The target is a YodC family protein from Pseudomonadota.

Target sequence: MSKSSTVRKALFKIGDSVYLKSGGPEMSVYEIHEYGGSFTGTYTCQWFAGKKLEKGHFAEESLTDTNPKP

Starting antibody Fv, numbered sequentially along its heavy (H:) and light (L:) chains: VH: EVQLVESGGGLVKPGGSLRLSCAASGFDFSFDSIHWVRQTPEKRLEWVATIEDKGGKTYFPDSVKGRFTISRDNAKNSLYLQMNSLRAEDTAVYYCARAFRLMGLSGNTFMVVWGQGTTVTVSS VL: DIVMTQTPLSLSVTPGQPASISCKSSQRFVDDEDSKSVNWYLQKPGQSPQLLIYYASNRLSGVPDRFSGSGSGTDFTLKISRVEAEDVGVYYCMQSRTGSATFGGGTKVEIK

Computed backbone of the complex, before any changes:
């Protein structure tokens, strides 16, 4: 039976700076999502929209650690 | 370590009331959408309530609208489903579920983490 | 409202053989730019439902690659390329909309 080889590790850590690949503000990783102790492939990230702290959920595949529109 | 635990189920007569609890641990509950989904004895899954991650807006299907309400207690990291005027067809296992809508993609919410469920039986 | 019709109602599959489950929505989702808010869940015996596929075709991390989802419009499919004993249970499709969700009736998968 296949086992842990299908489970990937999170690319980003809590506190890392990330961006949507399509563009947008710099965000900070707030939570790495896990279920049953295994990474789900998604994150909660936070950012400021003006003075308001925003949070959202993102697929790992949508994120990059390099500003895509410098 | 992310968990949702439902409680408050039991046996109740038609016309009665129950309050279910959903206690969350391992995440900041106040920034997530939470759904209540019930599973009938026939094993069908039926959505019965949502509270949104932003603004706390709530949604209910017509089958329970006016009878069920949902509230949040952020200090206890808990969610409550108040069920009134219960009917035999409300008999089910009730789950709460953590739901995401992924930003940067087109799509709506989907349930990712489910609790273990609490059983409600409405019977004379 | 929306009805999600799931077929077949049950499958009895020899281990190692493929399985295919269909889910059809009563309404086309062209209003959403990428109307792919169909998700697939498995409920193993004695367990809560667990997510397999979100947004029609995206496998949750940790879900084996023998599971694949496809579809658009009104027709969606879950395929299991080689069924294993651990895959037994009831499979549900679910379509979400703003604030609400509709589940299919379920497909019971058994090993014969």
């Amino acid at each position: 039976m296949s086992k842990s080889s299908t489970v990937r590790k999170a690319l980003f850590k809590i506190g890392d700076s990330v961006y949507l690949k399509s563009g947008g503000p710099e965000m900070s990783v707030y939570e790495i999502h896990e279920y049953g102790g295994s990474f789900t492939g998604t994150y909660t990230c936070q950012w400021f929209a003006g003075k308001k702290l925003e949070k959202g959920h993102f697929a790992e595949e949508s994120l990059t650690d390099t500003n895509p529109k410098p | 370590e992310v968990q949702l635990v439902e409680s408050g189920g039991g046996l109740v007569k038609p016309g009665g009331s129950l309050r279910l609890s959903c206690a969350a641990s391992g995440f900041d509950f106040s920034f997530d959408s939470i759904h209540w989904v019930r599973q009938t004895p026939e094993k069908r899954l039926e959505w019965v309530a949502t509270i949104e991650d932003k603004g706390g807006k709530t949604y209910f299907p017509d089958s329970v609208k006016g009878r069920f309400t949902i509230s949040r207690d952020n200090a206890k990291n808990s969610l409550y489903l108040q069920m009134n005027s219960l009917r035999a067809e409300d008999t089910a296992v009730y789950y709460c579920a953590r739901a995401f809508r992924l930003m940067g993609l087109s799509g709506n919410t989907f349930m990712v983490v489910w609790g273990q469920g609490t059983t409600v039986t409405v019977s004379s | 409202d929306i009805v999600m019709t799931q077929t077949p109602l049950s499958l009895s599959v020899t281990p190692g053989q493929p399985a295919s489950i269909s889910c059809k929505s009563s309404q086309r989702f062209v209003d959403d730019e990428d109307s792919k808010s169909v998700n697939w869940y498995l409920q193993k015996p004695g367990q809560s439902p667990q997510l397999l596929i979100y947004y029609a075709s995206n496998r949750l991390s940790g879900v084996p690659d023998r599971f694949s989802g496809s579809g658009s419009g009104t027709d969606f499919t879950l395929k299991i390329s080689r069924v294993e004993a651990e895959d037994v249970g009831v499979y549900y499709c679910m379509q979400s909309r703003t604030g609400s969700a509709t589940f299919g009736g379920g497909t019971k998968v058994e090993i014969k």

All structures and effects on binding described here are computational predictions rather than measurements.

## Variant 1: H:103

The starting design is the first reference, and the mutation is M to Y at position H:103, in CDR-H3. The methionine lies against target W47, G56 and F58, and its backbone hydrogen-bonds to that of H57 (target residues carry no prefix). The calculation strongly disfavors the variant. No reliable binding pose emerges, possibly because a rigid aromatic ring cannot fit where the flexible methionine does.

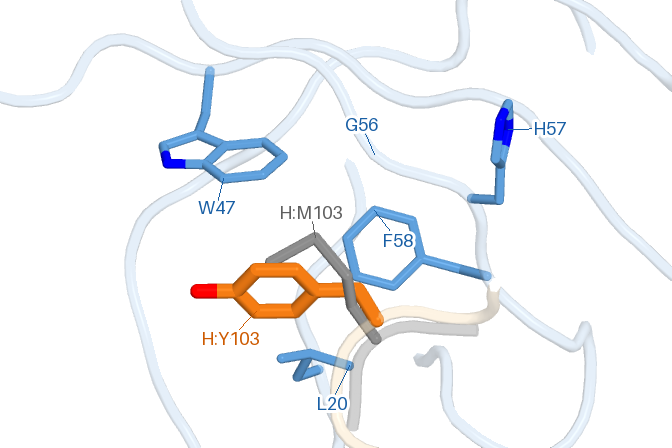
M to Y at position H:103 near L20, W47, G56, H57 and F58, with the old side chain gray, the new one orange and target residues blue. In every panel, a dashed line is a polar contact in that particular model; the description keeps to bonds found in a majority of the models.

## Variant 2: H:56 and H:105

G to D at position H:56, in CDR-H2, is paired with L to E at position H:105, in CDR-H3. The glycine has no consistent target contact, and the leucine grazes A59 and S62. This variant is predicted to bind worse. H:D56 also lacks a partner, and H:E105 brushes only A59. Elsewhere, H:F31 gains packing against Y30 and H:D53 a salt bridge to K55, so the contacts do not readily explain the decline.

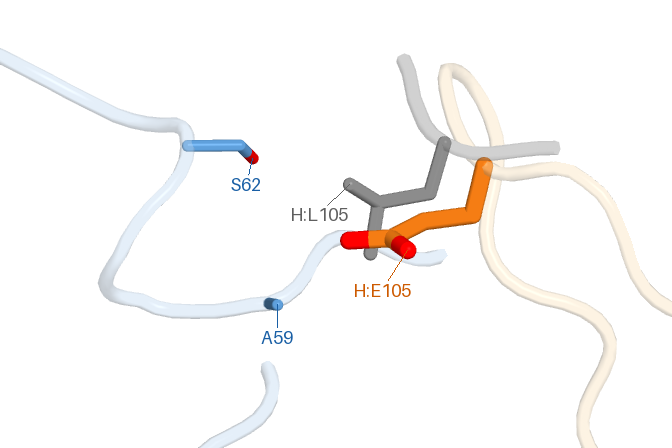
L to E at position H:105, beside target A59 and S62.

## Variant 3: H:54 and H:98

The mutations are K to T at position H:54, in CDR-H2, and R to T at position H:98, in CDR-H3. The lysine forms a salt bridge with E54, and the arginine with E31. Predicted binding is far worse, and the complex cannot be modelled with confidence. Threonine is short and neutral, so lost charge pairing is a likely cause, although the two effects cannot be separated.

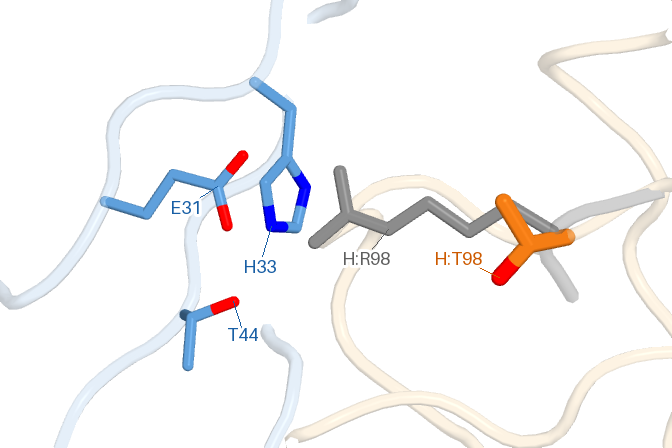
R to T at position H:98, overlaid on the reference pose with target E31, H33 and T44.

## Variant 4: H:101 and L:61

R to H at position H:101, in CDR-H3, accompanies S to H at position L:61, in CDR-L2. The arginine only skims H57. The serine hydrogen-bonds to the F39 backbone, rests against T40 and shares a main-chain hydrogen bond with it. The pair is strongly disfavored, leaving the binder's placement uncertain. A histidine ring may crowd the target loop at T40, but either mutation could be responsible.

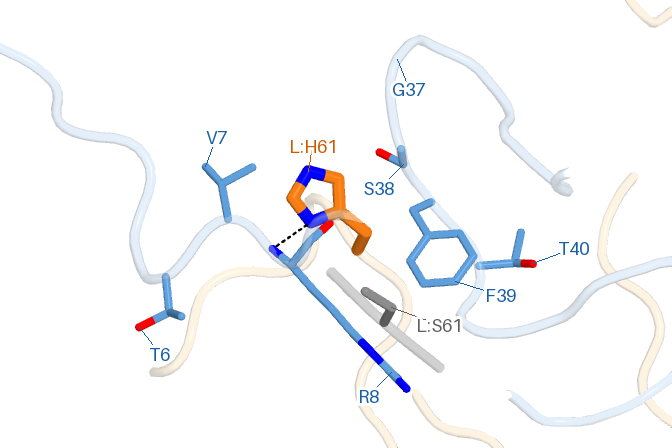
S to H at position L:61, with target T6 to R8 and G37 to T40.

## Variant 5: H:100 and L:60

This variant combines F to L at position H:100, in CDR-H3, with L to I at position L:60, in CDR-L2. The phenylalanine sits against H33 and H57, and the light-chain leucine against T40. The calculation favors the combination, which becomes the reference.

Both new residues keep those partners, while H:L102 gains contact with A59 and H:V112 with T40. Reshaping these hydrophobic side chains may let neighboring residues settle closer to the target, though neither mutation can be credited alone.

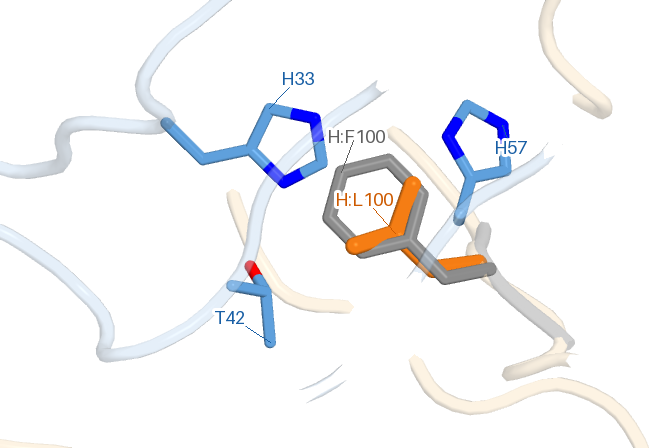
F to L at position H:100, among target H33, T42 and H57.

## Variant 6: H:105

L to Q at position H:105 replaces the CDR-H3 leucine that lightly touches A59 and S62. The variant is predicted to bind worse and is dropped. Glutamine retains only a glancing contact with A59. As in variant 2, a polar side chain takes the place of a nonpolar one, which suggests that hydrophobic character helps even at this edge of the interface.

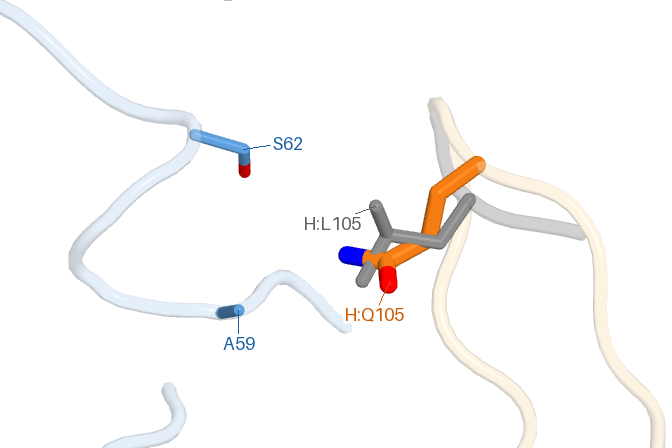
L to Q at position H:105, next to target A59 and S62.

## Variant 7: L:61

The mutation is S to G at position L:61. In the current reference, this serine contacts R8 and T40 and hydrogen-bonds to the backbones of F39 and T40. The glycine variant is predicted to bind better and becomes the reference, carrying along both mutations of variant 5.

Only the main-chain hydrogen bond to T40 remains, so added contacts cannot explain the gain. Glycine allows a wider range of backbone angles and may let CDR-L2 meet the target loop with less strain.

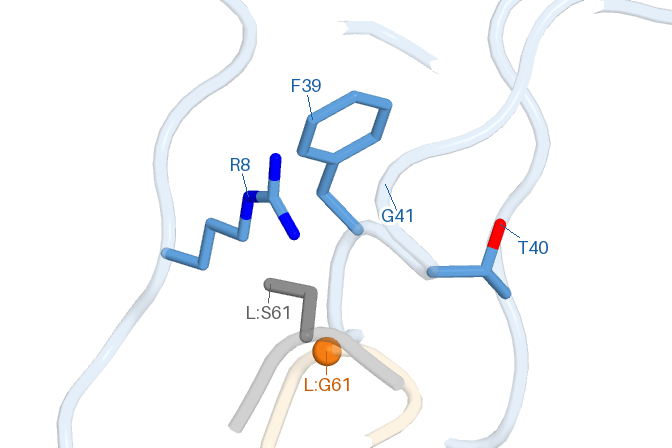
S to G at position L:61, with target R8, F39, T40 and G41.

## Variant 8: H:98 and H:102

CDR-H3 receives R to Q at position H:98 and L to I at position H:102. The arginine pairs with E31, and the leucine lies across T42, H57, F58 and A59. Together the mutations are strongly disfavored. Isoleucine keeps the leucine's partners, but glutamine makes no lasting contact, and H:V112 loses its packing against T40. The missing salt bridge is the likelier cause, although the branching of isoleucine may also matter.

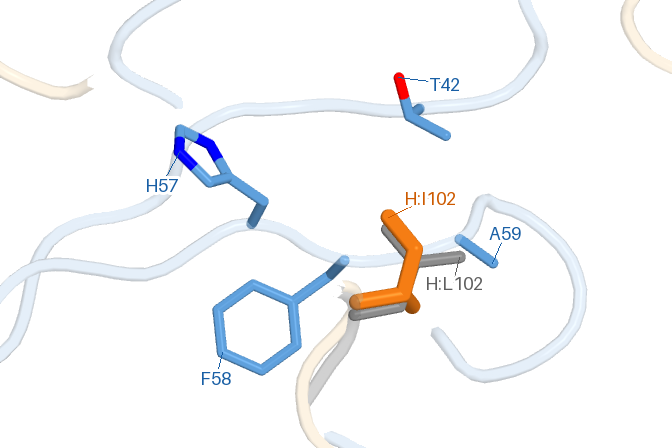
L to I at position H:102, against target T42, H57, F58 and A59.

## Variant 9: H:28 and H:101

D to H at position H:28, in CDR-H1, comes with R to G at position H:101. The aspartate, salt-bridged to K55 in the starting design, now only grazes Y30, and the arginine brushes H57. The variant is predicted to bind far worse, with no dependable pose. Such light contacts do not account for this, but glycine might make CDR-H3 too flexible to hold its shape.

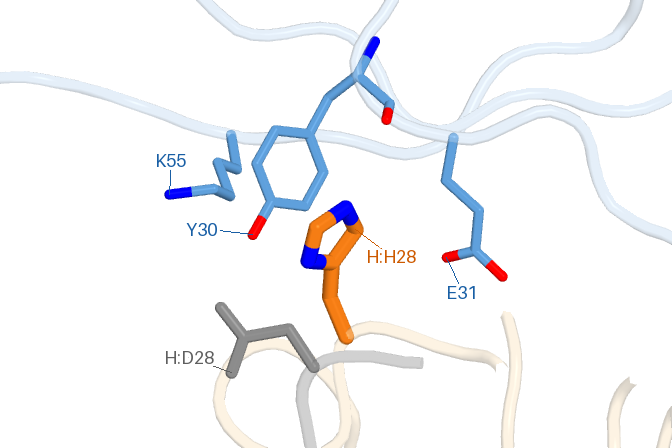
D to H at position H:28, overlaid on the reference pose with target Y30, E31 and K55.

## Variant 10: L:61

G to P at position L:61 replaces the glycine whose backbone hydrogen-bonds to T40. Proline is disfavored by the calculation, so glycine stays. The ring rests against R8, T40 and G41, but the hydrogen bond is gone. Proline has no amide hydrogen and restricts the backbone, either of which could cost more than the new packing returns.

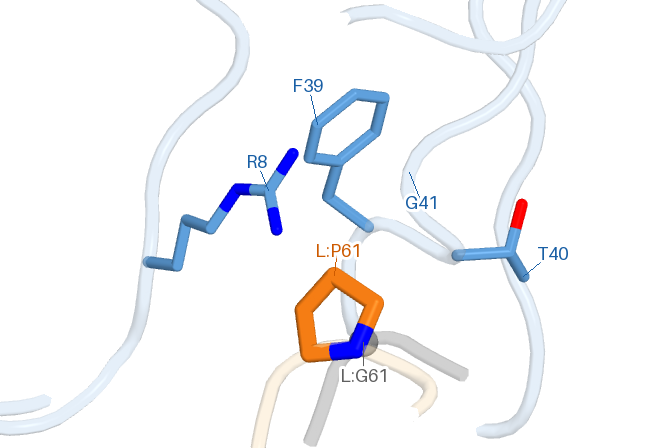
G to P at position L:61, near target R8, F39, T40 and G41.

## Variant 11: H:98 and H:103

Here R to T at position H:98 joins M to R at position H:103. The original arginine bridges to E31, while the methionine contacts W47, G56 and F58 and pairs with the H57 backbone. Binding is predicted to be much worse, and no trustworthy arrangement is found. Removing a salt bridge and putting a charge on a largely nonpolar patch could both contribute.

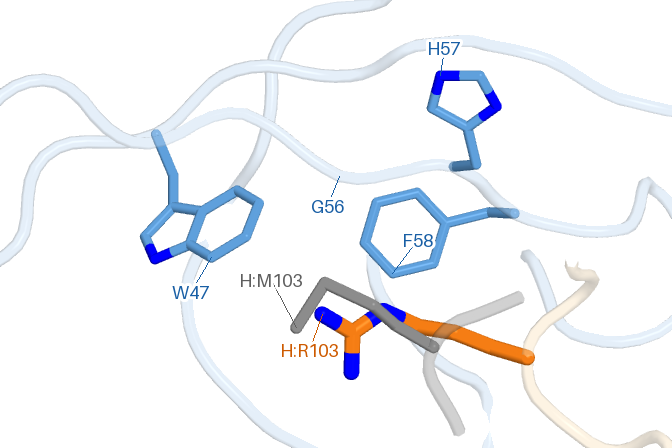
M to R at position H:103, with target W47, G56, H57 and F58.

## Variant 12: H:100 and L:54

The mutations are L to I at position H:100 and Y to I at position L:54, in the framework. The leucine contacts H33 and H57, whereas the tyrosine just reaches A59. The calculation strongly disfavors the pair and cannot place the binder reliably. Isoleucine branches close to the backbone and may fit poorly against the histidines, or the tyrosine may be needed to support nearby loops.

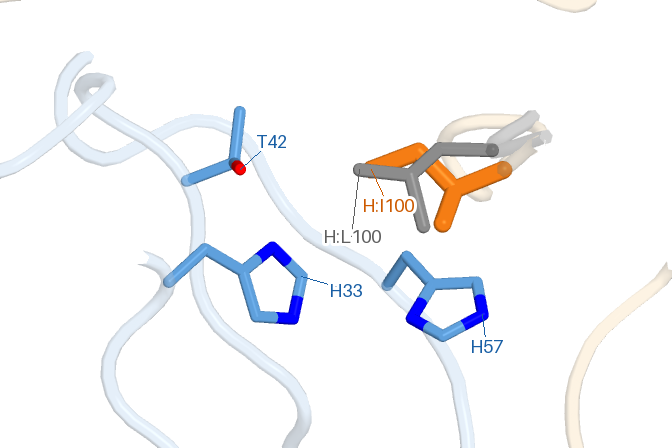
L to I at position H:100, beside target H33, T42 and H57.

## Variant 13: H:113

V to N at position H:113 changes a CDR-H3 residue that leans against Y35. This mutation alone makes predicted binding far worse. Asparagine forms a hydrogen bond to the E34 backbone but gives up the packing against Y35. A polar group must shed water to make such a bond, so it is probably a poor trade for nonpolar contact with the tyrosine.

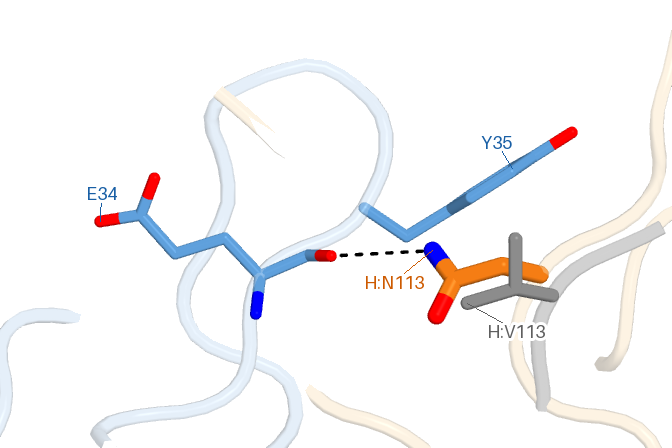
V to N at position H:113, next to target E34 and Y35.

## Variant 14: H:105 and L:60

L to D at position H:105 is combined with I to L at position L:60, a return to the starting residue. H:L105 skims A59 and S62, and L:I60 rests on T40. The variant is strongly disfavored. Aspartate makes no consistent contact and H:L102 loses A59, although L:L60 still meets T40. The result fits the earlier polar replacements at H:105, but the reversion may share the blame.

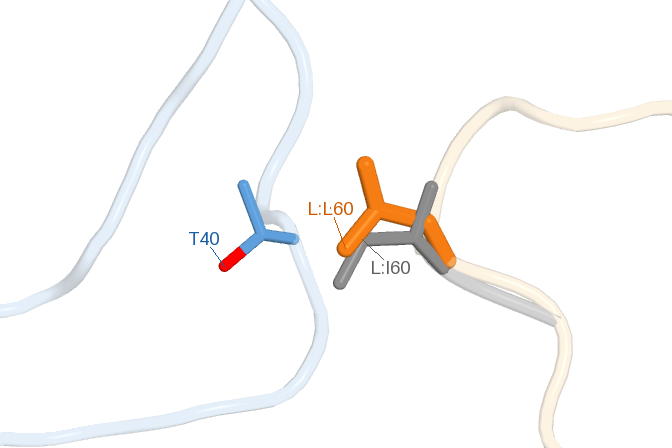
I to L at position L:60, against target T40.

## Variant 15: H:54 and L:61

K to Q at position H:54 accompanies G to E at position L:61. In this reference the lysine only brushes K55, and the glycine bonds to the T40 backbone. The variant is predicted to bind worse.

Glutamine keeps the light touch on K55. Glutamate preserves the T40 bond, lies against V7, R8, F39 and T40, and adds both a salt bridge to R8 and a hydrogen bond to its backbone. These richer contacts do not explain the result; lost glycine flexibility or the lost charge at H:54 might.

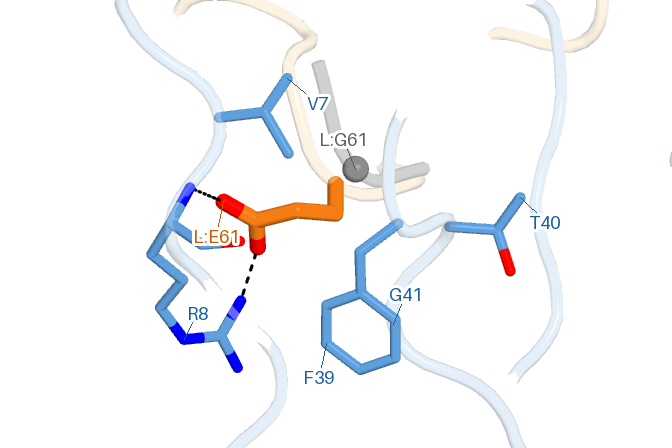
G to E at position L:61, among target V7, R8, F39, T40 and G41.

## Variant 16: H:101 and L:54

R to Y at position H:101 is paired with Y to K at position L:54. The old residues make only marginal contact, with H57 and A59 respectively. The calculation strongly disfavors this variant and yields no convincing pose. Every variant altering either position has fared similarly, hinting at structural roles, but neither has been mutated alone.

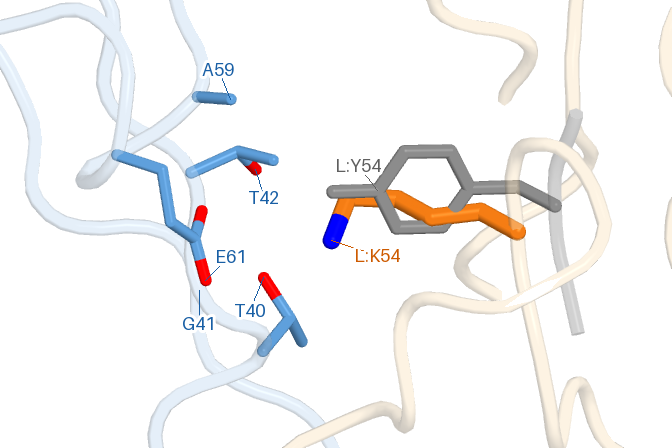
Y to K at position L:54, with target T40, G41, T42, A59 and E61.

## Variant 17: H:98

R to Y at position H:98 replaces the salt-bridge partner of E31. The variant is predicted to bind far worse. Tyrosine merely grazes Y35, and the binder shifts: H:V2 gains packing against Y35, H:F31 against Y30 and H:D32 against H57, while H:V112 leaves T40. Because this mutation stands alone, it supports the inference from variants 3, 8 and 11 that the arginine helps anchor the binder.

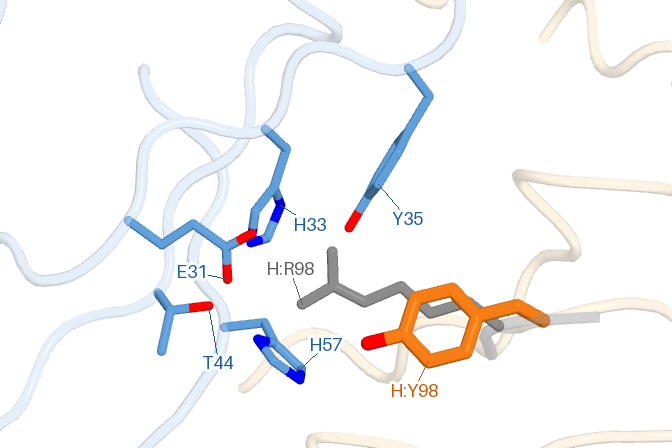
R to Y at position H:98, near target E31, H33, Y35, T44 and H57.

## The resulting design

The best design is variant 7, which is predicted to bind far better than the start. It carries F to L at position H:100, L to I at position L:60 and S to G at position L:61.

Final sequence: VH: EVQLVESGGGLVKPGGSLRLSCAASGFDFSFDSIHWVRQTPEKRLEWVATIEDKGGKTYFPDSVKGRFTISRDNAKNSLYLQMNSLRAEDTAVYYCARALRLMGLSGNTFMVVWGQGTTVTVSS VL: DIVMTQTPLSLSVTPGQPASISCKSSQRFVDDEDSKSVNWYLQKPGQSPQLLIYYASNRIGGVPDRFSGSGSGTDFTLKISRVEAEDVGVYYCMQSRTGSATFGGGTKVEIK

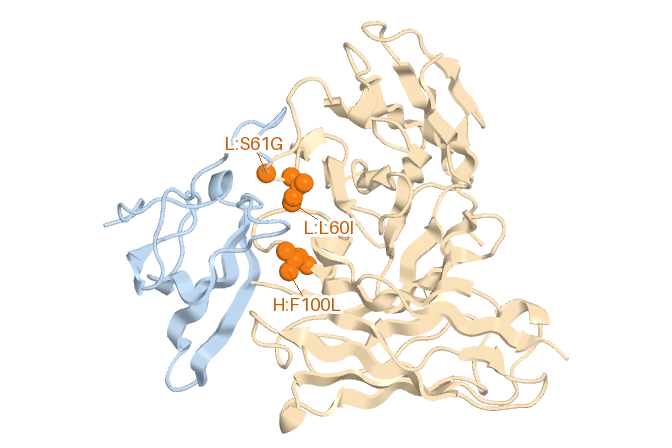
The whole final complex, with the target pale blue, the binder pale orange and the side chains that differ from the start as orange spheres.

The predictions favor a binder that lays nonpolar CDR-H3 side chains across the target's strands: H:L100 against H33 and H57, H:L102 across T42 and H57 to A59, and a flexible H:M103 against W47, G56 and F58. H:V112 and H:V113 extend this packing to the loop residues T40 and Y35. Polar interactions appear to set the alignment, chiefly the salt bridge from H:R98 to E31 and the backbone pairing of H:M103 with H57. In CDR-H1, H:F31 contacts K55 and H:D32 hydrogen-bonds to H57, though neither is tested by mutation.

In the light chain, the favored arrangement meets T40 with an aliphatic side chain at L:60 and a main-chain hydrogen bond from glycine at L:61. Variants with more side-chain contacts at L:61 are not rewarded.

The predictions argue against replacing H:R98, putting tyrosine at H:103 or proline at L:61, and making H:105 or H:113 polar. With less certainty, they also favor keeping H:R101 and L:Y54, even though both make little contact with the target.